User: The target is a Roadblock/LAMTOR2 domain-containing protein from Oceanospirillaceae.

Target sequence: MNKRWTQVLNQSRGNQSMQYANSRYANAEMIAATLKRMVKSANGTIMSAAAMTTDGFIIGSALRDETNQDTFAAMNASLLVLAQRTSEEVAIGELKQVMVQGSEGVMHLTHIGSDAVLAVATDPSANMGRILLETRSISVRIQEYLNAGQNDPKTEEVSPNNSGPAASGQN

Starting minibinder: DDDDATIYIRIRIRRDPDGDPSLSIRVIVRDGDKEYSFAIRVDEDGEIERLESNLPIRPELADEAKKVAKRILESFQ

Here is the predicted structure of the unmutated complex.
Amino acid sequence: MNKRWTQVLNQSRGNQSMQYANSRYANAEMIAATLKRMVKSANGTIMSAAAMTTDGFIIGSALRDETNQDTFAAMNASLLVLAQRTSEEVAIGELKQVMVQGSEGVMHLTHIGSDAVLAVATDPSANMGRILLETRSISVRIQEYLNAGQNDPKTEEVSPNNSGPAASGQN
Amino acid sequence: DDDDATIYIRIRIRRDPDGDPSLSIRVIVRDGDKEYSFAIRVDEDGEIERLESNLPIRPELADEAKKVAKRILESFQ
Repeated sequence: MNKRWTQVLNQSRGNQSMQYANSRYANAEMIAATLKRMVKSANGTIMSAAAMTTDGFIIGSALRDETNQDTFAAMNASLLVLAQRTSEEVAIGELKQVMVQGSEGVMHLTHIGSDAVLAVATDPSANMGRILLETRSISVRIQEYLNAGQNDPKTEEVSPNNSGPAASGQN
Repeated sequence: DDDDATIYIRIRIRRDPDGDPSLSIRVIVRDGDKEYSFAIRVDEDGEIERLESNLPIRPELADEAKKVAKRILESFQ
């Protein structure tokens, strides 16, 4: 309630809402279309999906009309925070996936880069291994749209050694 | 033995025939063959009725789980 007004005021203080949408999520239509295709092609196994910021703003979605998007995003952002703190508590590696089992289905949460979250709701009977692979694939694709839409200069090309992040010789 | 860990969060809302709804959250972390878990059940007011864990958990983690449970309960009421 009051927190949503505070978020709106903070954003309008920093930039115009129209310019904010264009400059941050220029490929939002592509992201929404990608999610809608995934839901449609799943033949009922995937019920809905959304990409959102870690602050709880929807970037693109394939949600049912009855879904309150703001509540959906806030709830999933809170669940991801709980998962992050649990990961810190037990000192495990990077958090790869969060699976939230509810009464009507399973919500799968994964990071899209450092700044966004993919949430995918599936039927309880869905094959969890396939969903994990699909959410990871879609997360990578959405990350590519987010990066392309930011007009990011290639400042990362000048990093020393140009070392790849996955050049790890981990056993 | 993968380098990444998966966290499973199970949320169950129970409606007893003669009672108010209650909510259970179970958080499970699997890292190879190791598993850590804790579970919280809250009443309709969001107060903790039950806390189970196979490890001592810090109060900050229990408080975070309670906050999540309250938010979920509010969305159903």

Advisor: All structures and binding outcomes here are computed predictions, not experimental measurements.

User: Binder I9 touches target V98 and V100 and pairs its backbone with M99 and Q101, while binder V68 meets target S78, L79 and L82. Is I9Q/V68S an improvement over the starting design?

Advisor: No, it's predicted to be a large step backward, with no reliable bound arrangement. Both mutations put polar groups against a mostly hydrophobic surface, which probably makes burial costly. The starting design remains the incumbent, the design each candidate builds on.

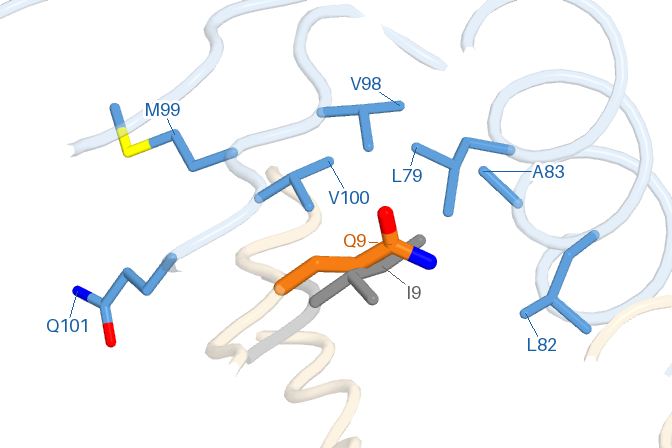
I9Q is overlaid on the earlier pose near target V98 and V100, with the old side chain gray, the new one orange and target residues blue. Each close-up shows one of several predicted models, with close polar atoms joined by dashes; the description keeps to bonds found in a majority of the models.

User: Binder R10 lies against target Q101 and hydrogen-bonds to it, and binder I72 touches target M75. Is binding worse or better with R10S/I72V?

Advisor: Predicted binding is far worse, and the complex is too uncertain to read contacts from. Both side chains get shorter, so either may fall short of its partner.

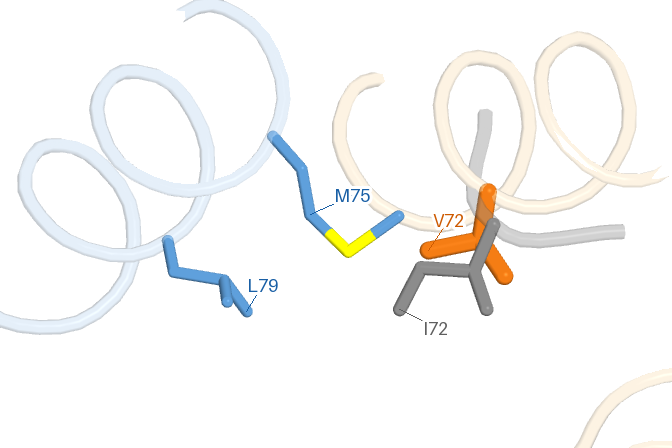
I72V is shown with target M75 and L79.

User: Binder V29 rests on target V90 and I92, and binder R58 makes a salt bridge and a backbone hydrogen bond to target E89. Tell me if V29R/R58K compromises binding.

Advisor: Yes, modelled binding is severely compromised, and no dependable pose emerges. Lysine keeps the charge at binder position 58, so the likelier culprit is a long, charged arginine facing two hydrophobic residues, though neither mutation is tested alone.

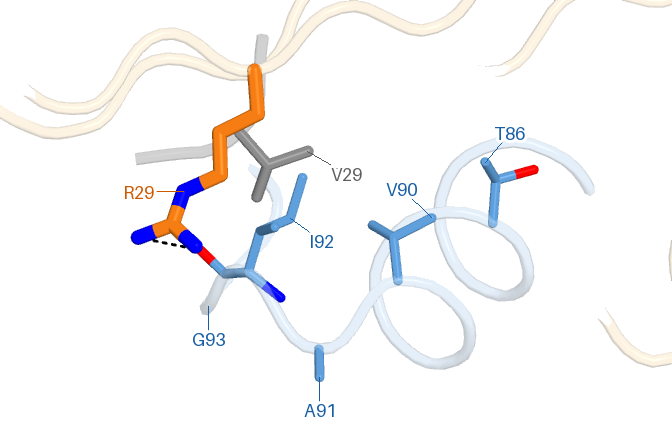
V29R is shown with target T86, V90 and I92.

User: Binder I11 contacts target L79 and V100 and pairs its backbone with Q101. Binder R71 only grazes target A74, M75 and S78. Evaluate I11L/R71Y against the incumbent.

Advisor: It probably matches the incumbent, which stays. Binder L11 keeps the same contacts, and Y71 settles against target A74 and M75. Leucine seems an adequate hydrophobic substitute here, and the added aromatic packing brings no evident net gain.

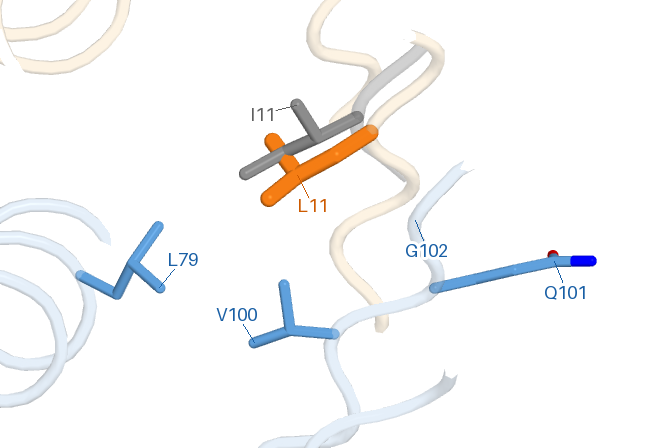
I11L is shown with target L79, V100 and Q101.

User: Binder I9 sits on target V98 and V100, and L61, in the binder's helix, lies against target R85, T86 and E89. Would I9L/L61Q be a step backward?

Advisor: Yes, predicted binding worsens sharply, and the binder has no clear placement. Its position 9 may need isoleucine's particular shape, or position 61 may need to stay nonpolar; this candidate cannot separate the two.

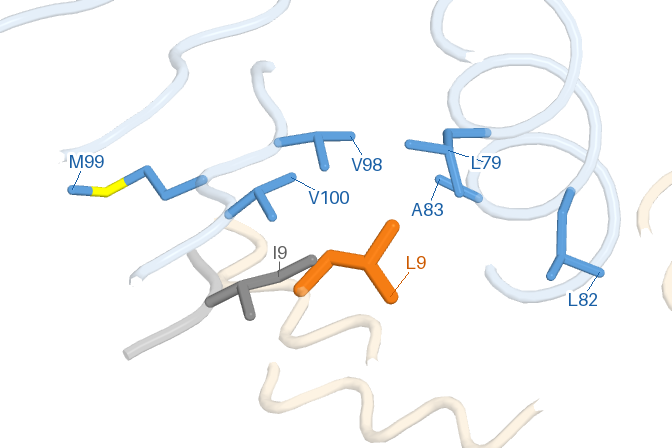
I9L is shown with target L79, L82, V98 and V100.

User: Binder Y36 touches target V90, and binder A65 touches target L82. Is Y36V/A65W an improvement over the incumbent?

Advisor: No, it's a predicted step backward, without a trustworthy pose. Tryptophan may be too bulky where alanine fits against the target helix, and valine may lack the reach to cover target V90.

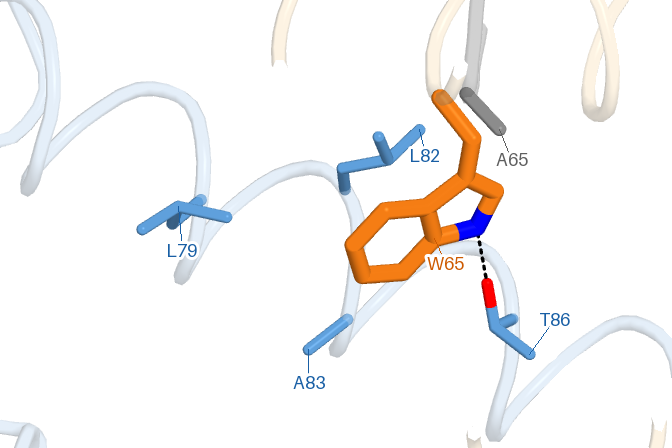
A65W is shown with target L79, L82 and T86.

User: Binder I25, in the second strand, only brushes target L82, while binder I9 contacts target V98 and V100. Is binding worse or better with I9V/I25W?

Advisor: Much worse in the prediction, which settles on no reliable complex. Valine removes a carbon from a hydrophobic contact, and tryptophan may crowd the interface or the binder's own core. Either could be responsible.

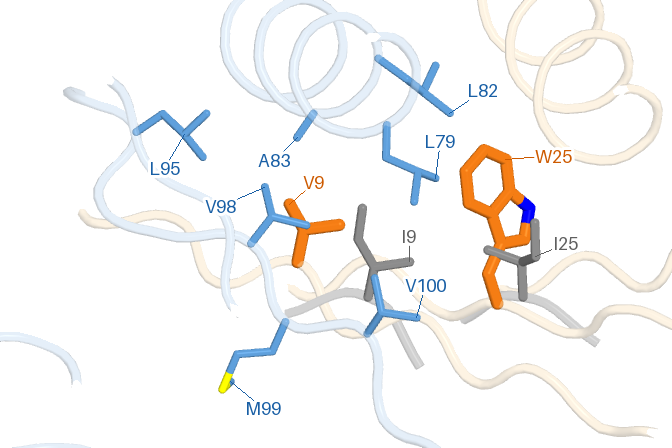
I9V/I25W is shown with target L79, L82, V98 and V100.

User: Binder V27 sits against target L82 and T86, and binder F38 just reaches that same T86. Tell me if V27F/F38M compromises binding.

Advisor: Yes, binding is expected to suffer badly, and the new contacts cannot be assigned. Phenylalanine may overfill the space that valine occupies, while losing the binder's F38 ring could loosen the packing nearby.

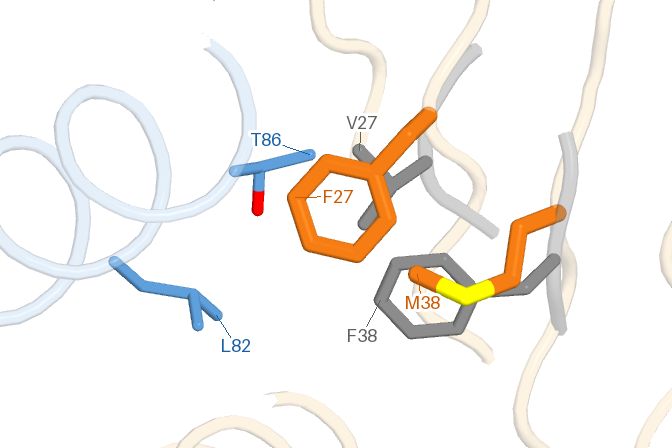
V27F/F38M is shown with target L82 and T86.

User: Binder I11 meets target L79 and V100, and binder L61 meets target R85, T86 and E89. Evaluate how I11V/L61N affects the binder.

Advisor: It probably underperforms the incumbent by a wide margin, with no convincing pose. This is another polar replacement for binder L61 in a poor candidate, suggesting that leucine usefully covers the nonpolar parts of those target side chains. Shortening binder I11 may also contribute.

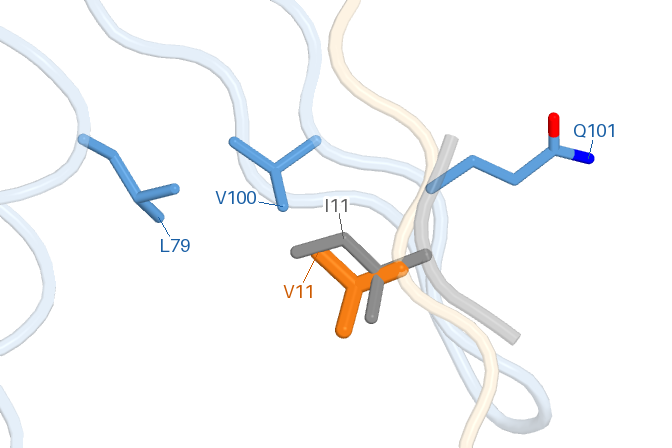
I11V is shown with target L79, V100 and Q101.

User: Binder I7 contacts target A83, S87 and L95 and pairs its backbone with Q97 and M99. Binder S75 skims target T71 and M75. Would I7V/S75Q be a step backward?

Advisor: No, it's a predicted step forward and becomes the incumbent. Binder V7 gives up target S87 but keeps the other contacts, while Q75, near the end of the binder's helix, now lies against target T71 and M75. Valine suits a strand and may fit more easily, and glutamine reaches farther than serine. The gain could come from either.

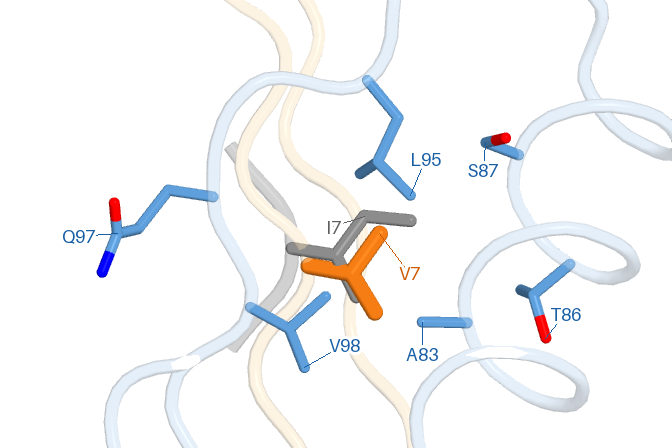
I7V is shown with target A83, S87 and L95.

User: Binder R58, in a loop, holds target E89 through packing, a salt bridge and a backbone hydrogen bond. Binder F76 has no lasting target contact. Is R58S/F76Y an improvement over the incumbent?

Advisor: Yes, it's a predicted improvement, and both mutations carry forward. Binder S58 keeps the backbone bond to target E89 and replaces the salt bridge with a hydrogen bond. Binder Y76 stays off the target, and Q75 loses its contact with target M75. A compact serine may hold the glutamate at less entropic cost than a flexible arginine, but the contacts do not clearly explain the gain.

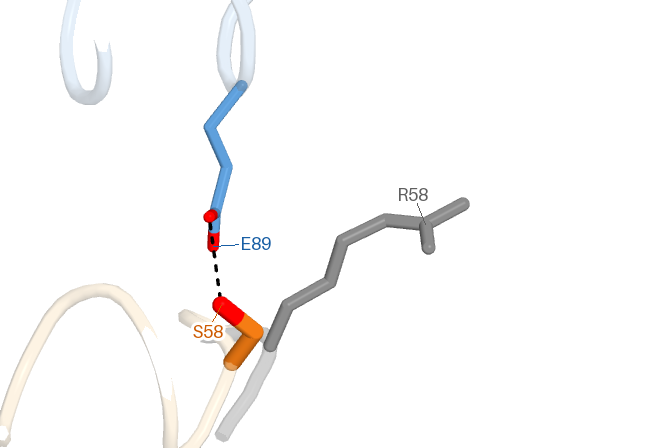
R58S is shown with target E89.

User: Binder D2 makes no stable target contact, and binder L61 lies against target R85, T86 and E89. Is binding worse or better with D2S/L61E?

Advisor: Computed binding is far worse. Binder E61 still touches target R85 and T86, even hydrogen-bonding to the latter, but its negative charge sits close to target E89. Binder S58 loses its backbone bond to that glutamate, and S2 remains unengaged. Repulsion is a plausible cause, on top of the lost hydrophobic cover shared with L61Q and L61N.

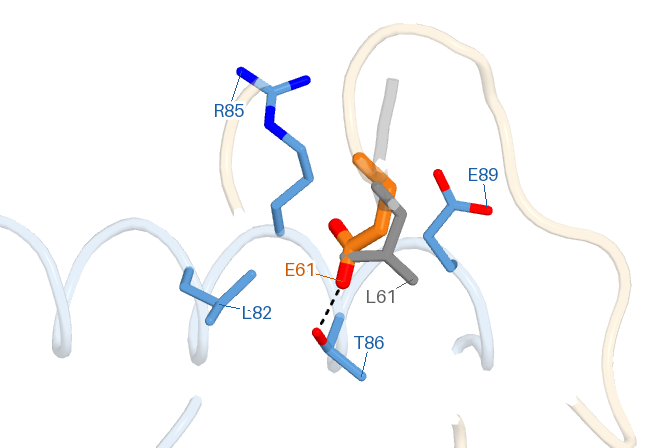
L61E is shown with target R85, T86 and E89.

User: Binder V27 contacts target L82 and T86, both of which binder F38 only grazes. Tell me if V27M/F38K compromises binding.

Advisor: Yes, predicted binding is heavily compromised, although binder M27 keeps both contacts and K38 gains a salt bridge to target E89. Binder I9 shifts from target L79 to A83, binder V29 loses target T86, and binder D31 loses target I92. As with V27F/F38M, extra bulk or the missing ring may disturb how the sheet sits, and a new salt bridge apparently cannot compensate.

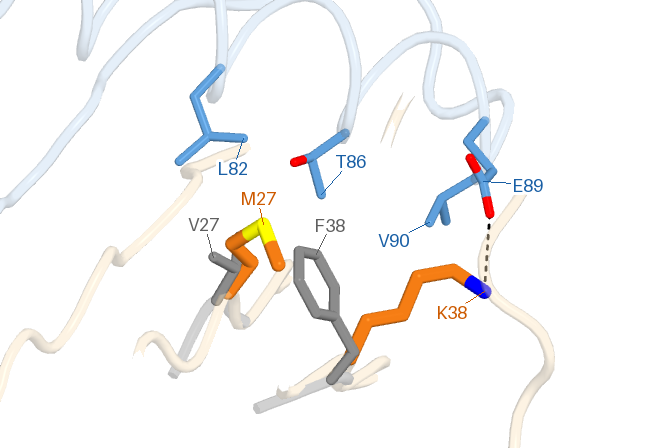
V27M/F38K is shown with target L82, T86 and E89.

User: Binder I25 lightly touches target L82, and binder Y36 covers target V90. Evaluate I25K/Y36T against the incumbent.

Advisor: It probably falls far below the incumbent, and no credible complex is predicted. Lysine may bury a charge among hydrophobic residues, and threonine, like valine earlier, may be too short to replace the tyrosine.

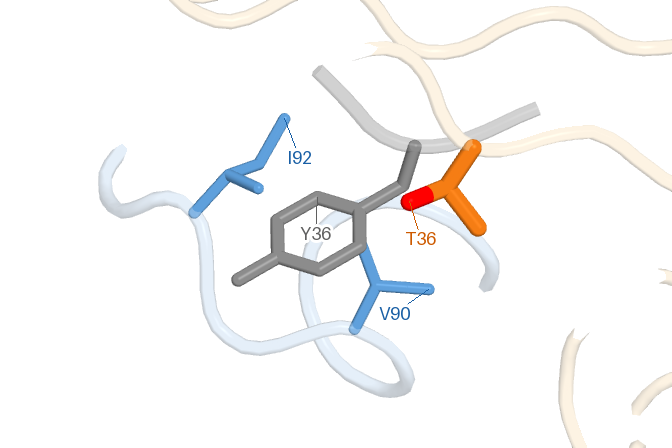
Y36T is shown with target V90 and I92.

User: Binder A5, just before the first strand, touches target I92 and pairs its backbone with K96. Binder K34 has no persistent target contact. Would A5N/K34R be a step backward?

Advisor: No, it's a predicted step forward and the new incumbent. Binder N5 leaves target I92 to lie against E94 and K96, hydrogen-bonds to the E94 backbone, and makes backbone bonds with both K96 and Q97. Binder R34 stays unengaged, and binder V29 loses target T86. Extra hydrogen bonds probably secure the end of the strand pairing, though a contribution from K34R cannot be excluded.

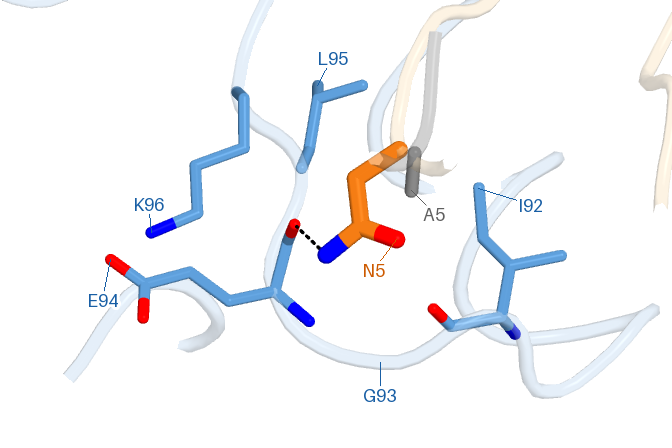
A5N is shown with target I92, E94 and K96.

User: Binder D2 now brushes target R136, and binder T6 rests on target Q97. Is D2S/T6K an improvement over the incumbent?

Advisor: No, it's a step backward in the prediction. Binder K6 still touches target Q97, S2 has no regular partner, and binder V29 regains target T86. These small shifts explain little. Losing a strand-favoring threonine, or making this end of the binder more positive near target K96 and R136, may be the cost.

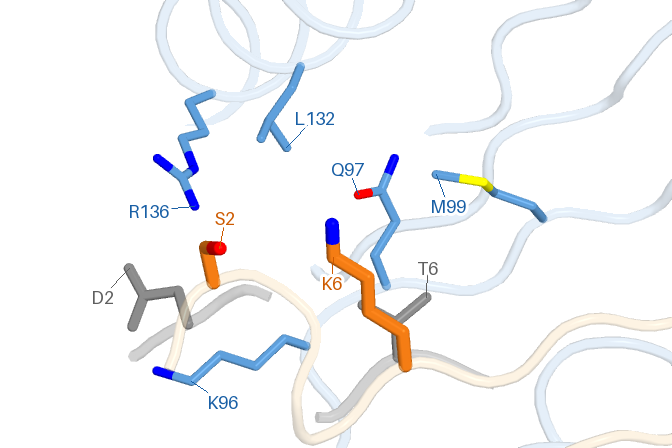
D2S/T6K is shown with target K96, Q97 and R136.

User: Which design is best overall?

Advisor: The incumbent carrying A5N/I7V/K34R/R58S/S75Q/F76Y, which is predicted to bind far better than the starting design and has a confidently modelled interface.

Final sequence: DDDDNTVYIRIRIRRDPDGDPSLSIRVIVRDGDREYSFAIRVDEDGEIERLESNLPISPELADEAKKVAKRILEQYQ

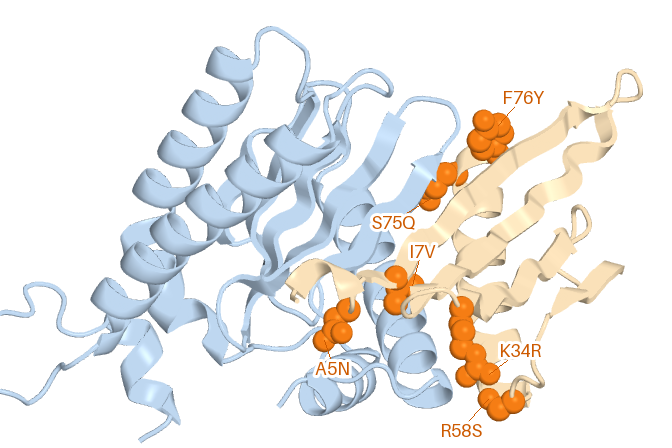
The whole final complex shows the target in pale blue, the binder in pale orange and side chains that differ from the start as orange spheres.

User: What does this target want from a binder?

Advisor: The predictions favor a binder whose positions 5, 7, 9 and 11 pair their backbone with target K96, Q97, M99 and Q101. The preferred side chains are a hydrogen-bonding asparagine at 5, valine at 7, isoleucine at 9, and isoleucine or leucine at 11.

They also favor closely fitted hydrophobic cover over the target helix. Binder V27, L61, A65 and V68 gather around target L82 and T86, binder V29 and Y36 cover target V90, and binder I72 meets target M75. Polar residues suit the edges, with binder S58 bonding to target E89 and binder Q75 reaching target T71.

Because the mutations come in pairs, each single-position preference is an inference. On that basis, the predictions argue against extra bulk at binder positions 25, 27 and 65, charge at 25 or 29, small replacements for Y36, and replacing I9 or F38. They consistently disfavor candidates with a polar residue at binder position 61, where an acidic one also faces the like charge of target E89.